The starting design is a 116-residue nanobody (VHH) modelled against a bacterial EndoU nuclease domain-containing protein from Alphaproteobacteria. Every structure and binding outcome here is a computational prediction, and none comes from an assay.

Target sequence: MAKEKPKDSIIAVRIAGGVRFAATAQNHIMLGDSTNGPGAHTGLHSFNVAAGQYPTRTVNITEHDSRVNDIYTASVSLRGGKAPKVSSFFPSDMDWNAIKAAITEAWEDCQIYAPQSEIYRQMMAKYNLGMCGMATIAGQRIWIGSMKSGKGPNGIETAFPAVNNKFN

Starting binder sequence: EVQLQASGGGLVQAGGSLRLSCAASRSLSDLLKMGWYRQAPGKQRELVASIFSDGSTSYPDSVKGRFAISRDNAENTVYLQMNSLKPEDTAVYYCNTLTNTGRNFWGQGTQVTVSS

Predicted complex (target, then binder):
Amino acid sequence: MAKEKPKDSIIAVRIAGGVRFAATAQNHIMLGDSTNGPGAHTGLHSFNVAAGQYPTRTVNITEHDSRVNDIYTASVSLRGGKAPKVSSFFPSDMDWNAIKAAITEAWEDCQIYAPQSEIYRQMMAKYNLGMCGMATIAGQRIWIGSMKSGKGPNGIETAFPAVNNKFN
Amino acid sequence: EVQLQASGGGLVQAGGSLRLSCAASRSLSDLLKMGWYRQAPGKQRELVASIFSDGSTSYPDSVKGRFAISRDNAENTVYLQMNSLKPEDTAVYYCNTLTNTGRNFWGQGTQVTVSS
């Protein structure tokens, strides 16, 4: 999945602490937060094909990425829940290890290029992100964003792909 | 619950073609996505084609241009046309669906064997 980084020795020093994932990140990203009780929905950026049955949801696709159609946004709601949440989704054949690797690649890409690139800073400012970087998914360079920078004591709690180079 | 029945596998010479079918027990309008996956012995299962309810399709580079996924809503069936087959396409092919309620279901596999 993820490929080697340019200028590894310099970036390795800057990320000697590395990217960290919050203990809840896997469940939050892969399954959504089903522990919030009936009618609530948070997280959920994967419908991985190896996952079991989810709680009943209503899912409506709103936009496909034009380069990787299995990256998309969808409106998702739980039965009896609050207003639907629009989430973006990683391809369904990516398991947690693959998604974690893609998020890690994007985080490292962000560390390399955000200090020197107006585009990265503009993306983060436009979408109110703490981290935004690119990873290779299905042979395409895809923006991955997170509300958290990944440098805090809890690490990354969530991360999600852009669709058509936009975050929702 | 969705039952999926895959068929159409077989033995074919390299360069040949096969068409796989996956019949669903529900209307395709209730299914968000239908997909074909393959697994060769000792390898991880990999996506080879998907089609969404809105007609959008996706292929990995390894099959792009050679495989085509399509659907027939009247027959509740999705097809995989496989052209220019290579020995490395040899695998068990599985169809899968993601329903519009966010649930995955798998069909039984159908064997495709490509001889050189």

Numbering is sequential along each chain and follows no antibody scheme. In the binder's CDR1, L32 rests against target V59 and I61, while K33 forms a salt bridge with target D70 and a hydrogen bond with target S92. In CDR2, F52 nestles among target I61, H64, N69, D70 and Y72. Binder D54 and S56 meet target H64, and binder T57 has a backbone hydrogen bond with target N69.

In CDR3, L98 lies against target F47, N100 pairs backbones with target V59, and R103 engages target Q53. The framework also takes part: Y37 and W106 contact target V49, and L47 touches target D93. All mutations are in the binder.

Problem 1. Is the K33→H variant predicted to enhance binding to the target?

Solution. No, it reduces predicted binding. Lysine carries a positive charge on a long, flexible chain that reaches target D70 and S92. Histidine is shorter and mostly neutral, so it probably cannot replace the salt bridge. This is an inference, since the variant cannot be placed reliably on the target.

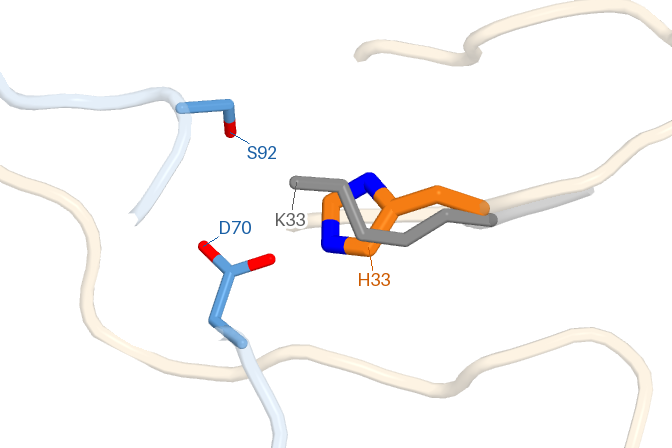
K33→H laid onto the earlier design's pose near target D70 and S92, with the old side chain gray, the new one orange and target residues blue. Throughout, dashed lines are the polar contacts of just the one model drawn; the text counts only contacts that most of the models share.

Problem 2. Could L32→G cost the binder some of its modelled grip?

Solution. Yes, the predicted grip loosens. Leucine covers the hydrophobic side chains of V59 and I61 on a target strand. Glycine has nothing to cover them with and may also make CDR1 floppier, though there is no dependable pose to confirm either effect.

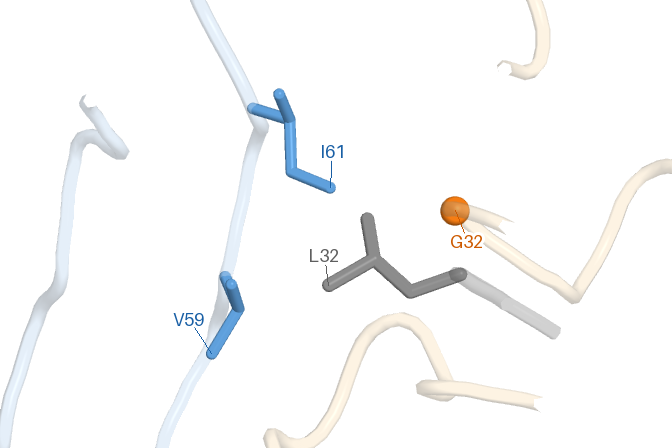
L32→G beside target V59 and I61.

Problem 3. True or false: compared with the best design so far, F52→V changes predicted binding very little.

Solution. False; predicted binding deteriorates. The phenylalanine ring spans a broad target patch that includes I61, H64 and Y72. Valine is hydrophobic too, but likely too small to fill that space. Where this variant sits is uncertain.

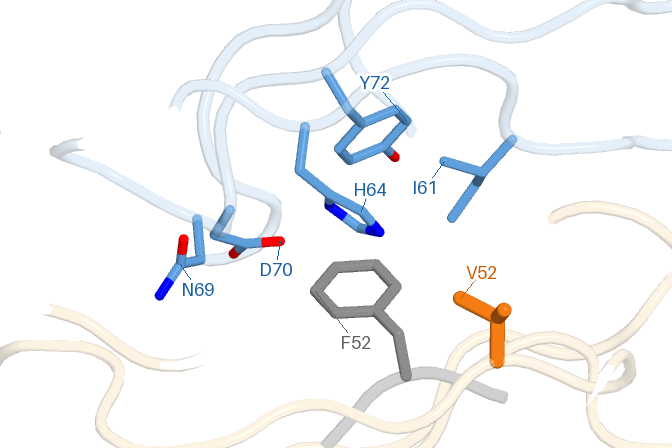
F52→V among target I61, H64, N69, D70 and Y72.

Problem 4. Relative to the best design so far, would F52→Y, N96→V and L98→Y together be expected to raise or lower binding?

Solution. Lower it, most likely. Beforehand, binder F52 occupies the patch around target H64, N96 only grazes target V49, and L98 leans on target F47. The variant brings hydroxyl groups into packed sites and removes a polar amide at the margin. With no trustworthy pose and the mutations made together, the loss cannot be assigned to any one of them.

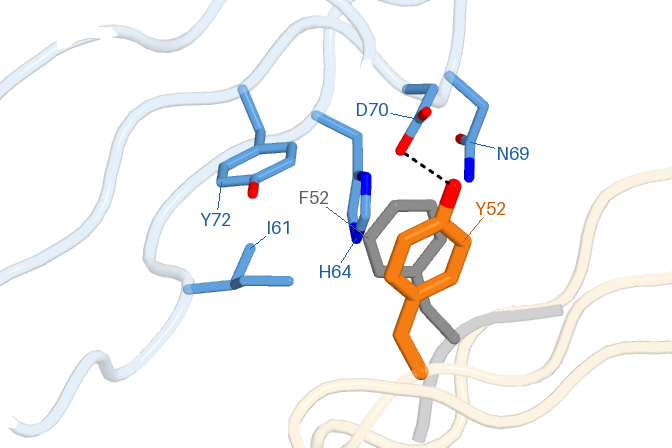
F52→Y with target I61, H64, N69, D70 and Y72.

Problem 5. Does the F52→Q variant enhance computed binding?

Solution. No, computed binding falls. Glutamine has reach, but it offers a flexible polar chain where a flat ring lay against target I61, H64 and Y72. Lost ring packing is a plausible cause, although the modelling settles on no clear arrangement.

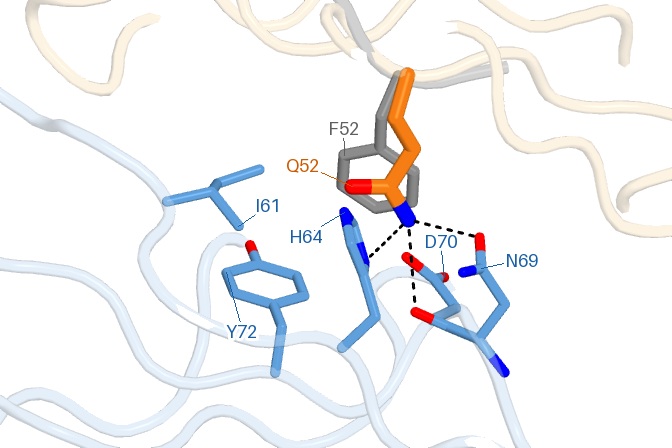
F52→Q facing target I61, H64, N69, D70 and Y72.

Problem 6. Could T101→Y cost the binder some of its predicted grip?

Solution. No, the modelled grip stays about as before. Threonine only brushes target P55, R57 and V59. With tyrosine, the backbone hydrogen-bonds to that of target R57, and binder N104 settles against target V49. The ring itself finds no steady partner, which may be why little changes. The starting design remains the best so far.

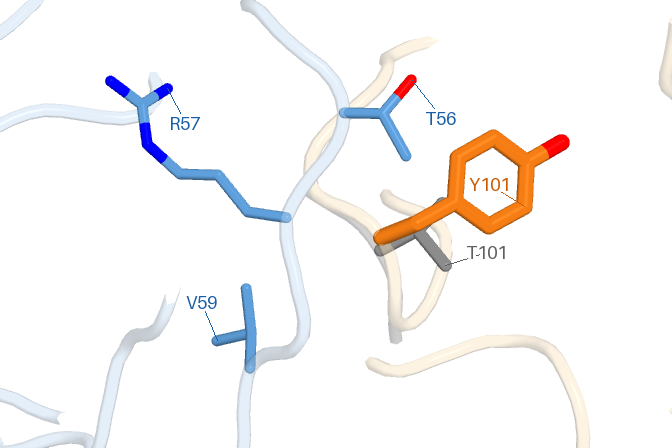
T101→Y near target T56, R57 and V59.

Problem 7. True or false: F52→I makes very little difference to predicted binding.

Solution. False; binding is predicted to deteriorate, and the variant has no convincing pose. Isoleucine is larger than valine and strongly hydrophobic, yet it also falls short. The patch around target H64 and Y72 seems to need the breadth and flatness of an aromatic ring.

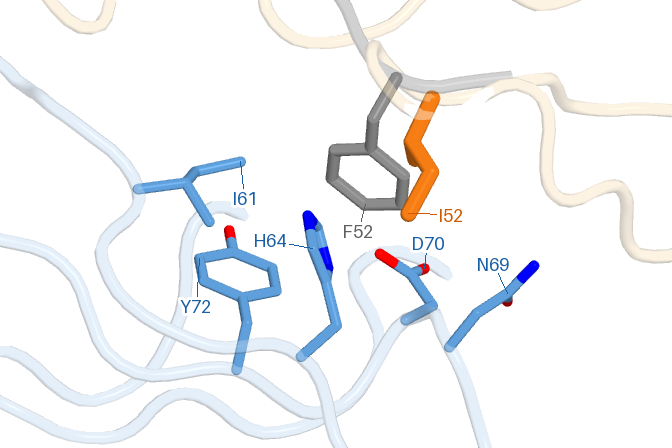
F52→I among target I61, H64, N69, D70 and Y72.

Problem 8. Relative to the best design so far, would R103→S be expected to raise or lower binding?

Solution. Raise it, most likely. Arginine lies against target Q53 and hydrogen-bonds to it, whereas serine keeps only the packing. The contacts do not explain the gain, though a short side chain may cost less to hold in place than a long, charged one. R103→S is carried forward.

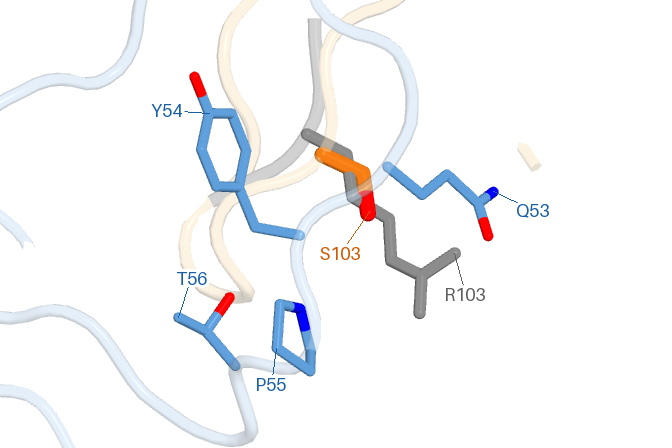
R103→S alongside target Q53, Y54, P55 and T56.

Problem 9. Does the D54→T variant enhance predicted binding?

Solution. Yes, predicted binding strengthens. Aspartate hydrogen-bonds to target H64. Threonine keeps such a bond and also fits against target I61 and H64, so its pairing of hydroxyl and methyl groups appears to suit this partly hydrophobic spot.

The whole binder shifts as well, which may contribute. Binder L32 reaches target F47, S56 hydrogen-bonds to target N69, and N100 meets target T58. In exchange, binder S103 loses its packing with target Q53, and binder N104 and W106 give up hydrogen bonds to the target backbone at N48 and V49, respectively. D54→T is kept.

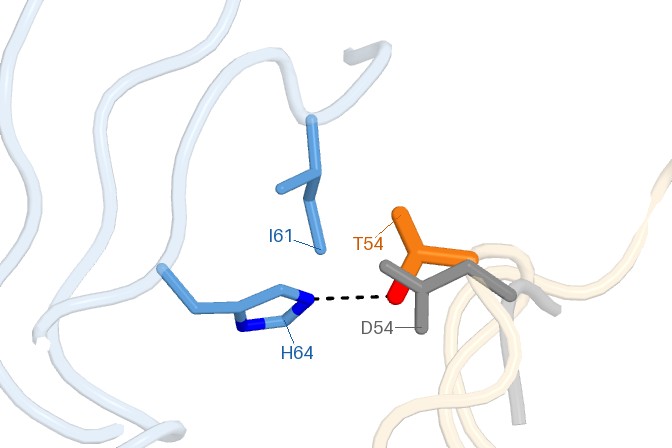
D54→T beside target I61 and H64.

Problem 10. Could L98→F, N100→K and N104→Y together cost the binder some of its modelled grip?

Solution. No, the predicted grip tightens. Binder F98 retains leucine's contact with target F47 and extends to target Y54, bringing aromatic rings together. K100 keeps the backbone pairing with target V59 but lacks asparagine's contact with target T58. Where N104 rested only on target V49, Y104 lies across target N48, V49 and G52, hydrogen-bonds to the backbone of target F47, and pairs its own backbone with that of target G52.

Binder T101 and G102 gain backbone hydrogen bonds with target T56 and Y54, respectively. Elsewhere, binder S56 replaces F52 in packing against target N69, and L32 leaves target F47. A closer fit along CDR3 probably explains the improvement, but no single mutation can take the credit. All three are carried forward.

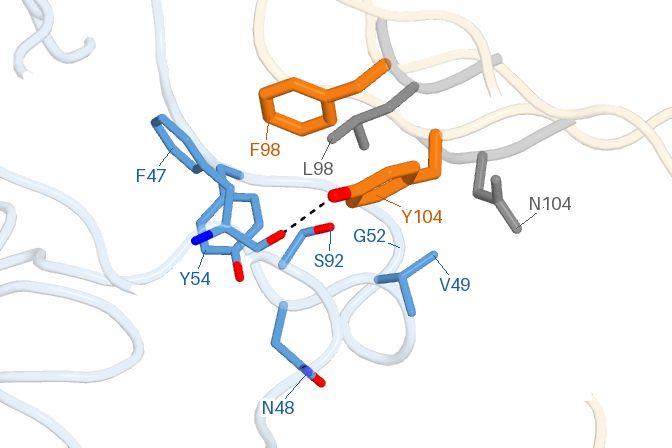
N104→Y and L98→F with target F47, N48, V49, G52, Y54 and S92.

Problem 11. True or false: compared with the best design so far, G102→N changes computed binding very little.

Solution. False; computed binding deteriorates sharply. Glycine pairs backbones with target Y54. Asparagine instead bonds to the backbone of target P55 and R57 and leans on the latter. Its neighbours suffer too: binder T101 loses its bond to target T56, and Y104 lets go of target G52. Glycine's small size and backbone freedom probably permit a loop shape that a side chain disrupts.

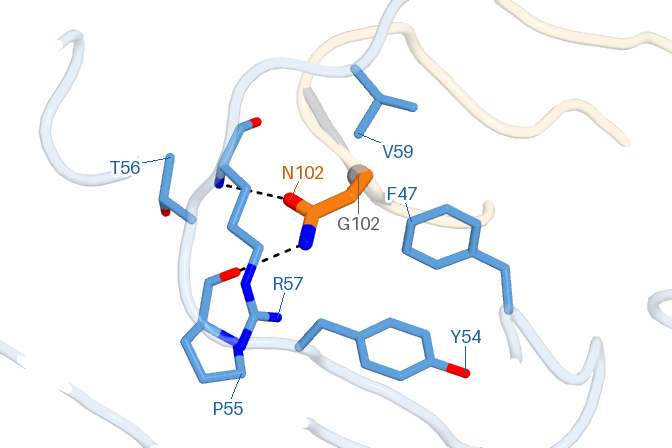
G102→N amid target F47, Y54, P55, T56, R57 and V59.

Problem 12. Would Y104→T be expected to raise or lower binding relative to the best design so far?

Solution. Lower it, most likely. Threonine touches only target V49, giving up tyrosine's hydrogen bonds and wider coverage. Binder F98 slips from target Y54 toward target N48 and V49, and binder F52 loses target Y72 while regaining target N69. The large ring appears both to make contacts of its own and to help seat the rest of the interface.

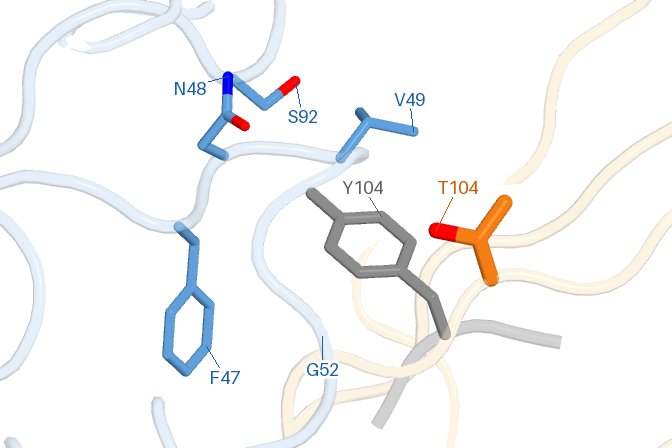
Y104→T near target F47, N48, V49, G52 and S92.

Problem 13. Does the T101→S variant enhance modelled binding?

Solution. No, modelled binding is essentially unaltered. The backbone hydrogen bond with target T56 survives, and binder F52 picks up target N69. As with tyrosine earlier, the side chain at this position seems to matter little. The best design so far keeps T101.

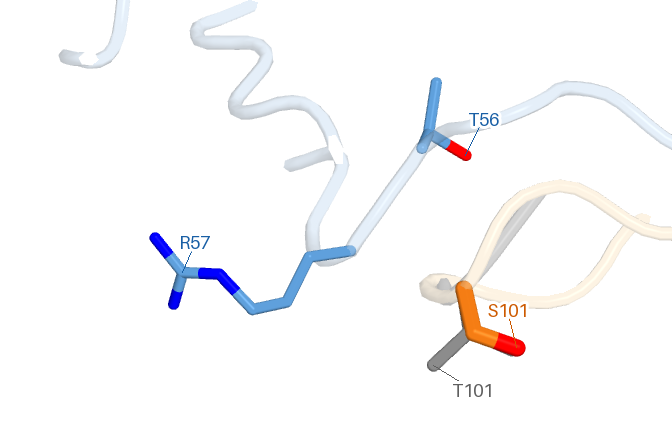
T101→S next to target T56 and R57.

Problem 14. Could N96→I, G102→I and Y104→R together cost the binder some of its predicted grip?

Solution. Yes, the computed grip loosens. Binder N96 skims target V49, while I96 has no lasting contact. I102 lies against target F47 and V59 but forfeits glycine's bond with target Y54, and R104 merely grazes target N48 and V49, which tyrosine covered. Binder F98 and T101 lose target Y54 and T56, respectively. New contacts, including a hydrogen bond from binder K100 to target N60, apparently cannot repay the disturbed CDR3 fit. Each mutation's share is unknown.

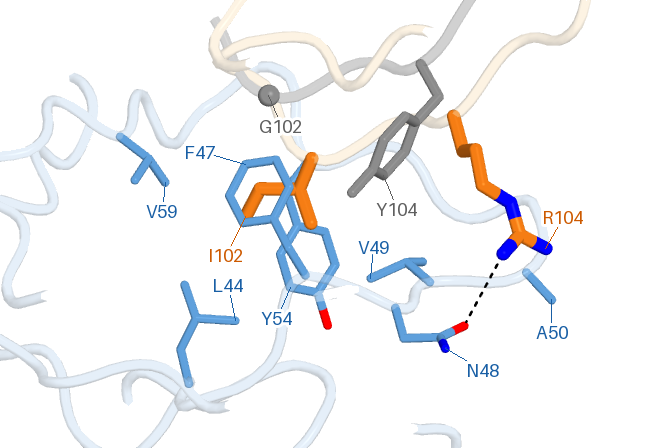
G102→I and Y104→R with target L44, F47, N48, V49, A50, Y54 and V59.

Problem 15. True or false: G102→N, S103→E and Y104→M together change predicted binding very little.

Solution. False; predicted binding falls steeply. Binder N102 touches target F47, Y54 and R57 and bonds to the backbone of target P55, but the backbone bonds with target Y54 and T56 disappear. E103 finds no steady partner where serine brushed target G52 and Q53. Of tyrosine's contacts, M104 keeps only target V49. G102→N alone causes a large predicted loss, so it may account for much of this one.

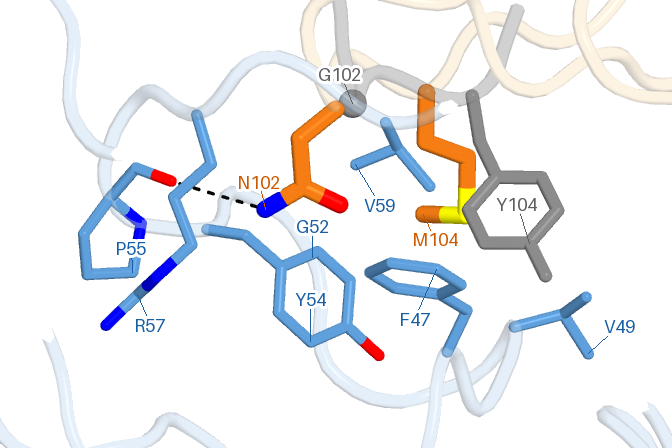
G102→N and Y104→M with target F47, V49, G52, Y54, P55, R57 and V59.

Problem 16. Relative to the best design so far, would F52→Y alone be expected to raise or lower binding?

Solution. Neither; predicted binding stays about the same. Tyrosine preserves the ring's contacts with target I61, H64, D70 and Y72. Both it and binder S58 gain hydrogen bonds to target D70, while binder K33 loses its salt bridge there, so the changes may cancel. This supports a preference for an aromatic ring at position 52. F52 stays.

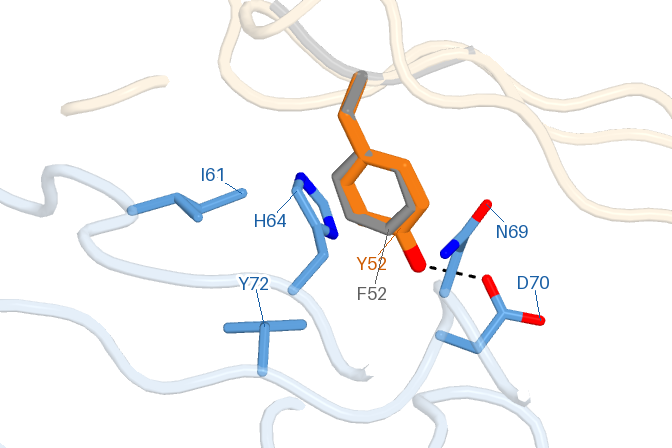
F52→Y among target I61, H64, N69, D70 and Y72.

Problem 17. Is the F98→R variant predicted to enhance binding?

Solution. No, it greatly reduces predicted binding. Arginine still lies against target F47 and adds a hydrogen bond to its backbone, but loses target Y54. Binder T101 and G102 lose their backbone bonds with the target, and binder S56 no longer packs against target N69. A charged, flexible side chain probably suits this aromatic site poorly and unsettles the adjoining loop.

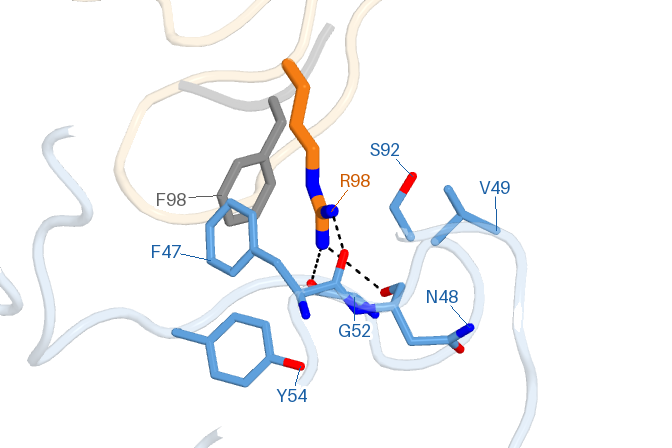
F98→R near target F47, N48, V49, G52, Y54 and S92.

The best design overall is the variant from Problem 10, carrying D54→T, L98→F, N100→K, R103→S and N104→Y. It is predicted to bind far better than the starting design, and its interface is modelled with confidence.

Final binder sequence: EVQLQASGGGLVQAGGSLRLSCAASRSLSDLLKMGWYRQAPGKQRELVASIFSTGSTSYPDSVKGRFAISRDNAENTVYLQMNSLKPEDTAVYYCNTFTKTGSYFWGQGTQVTVSS

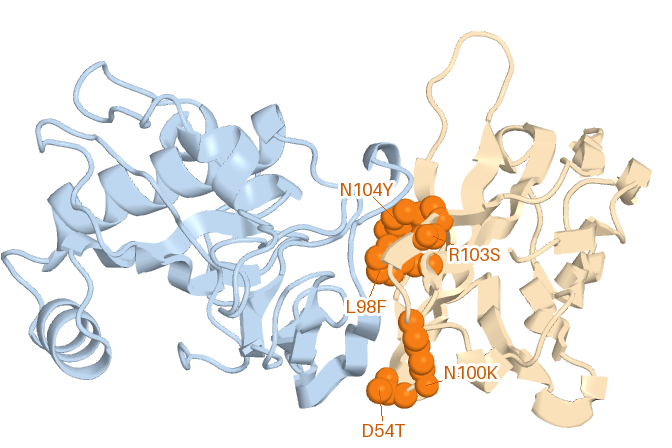
The whole final complex, with the target pale blue, the binder pale orange and the side chains that differ from the start as orange spheres.

In CDR1 and CDR2, the predictions favor hydrophobic L32 against target V59 and I61, and long, positive K33 beside target D70. Binder position 52 does best with an aromatic ring, either phenylalanine or tyrosine, and position 54 with threonine, which both packs and hydrogen-bonds at target H64. In CDR3, they favor aromatic F98 against target F47 and Y54, and Y104 across target N48, V49 and G52. Between these rings, binder residues 100 to 102 hold the target through backbone hydrogen bonds. Position 101 tolerates the changes tried, glycine is preferred at 102, and serine outperforms arginine at 103.

The predictions argue against stripping the side chain from binder position 32, placing histidine at 33, removing the ring at 52 or 104, and especially putting arginine at 98 or asparagine at 102. In these variants, new side-chain contacts never make up for breaking CDR3's backbone bonds with the target.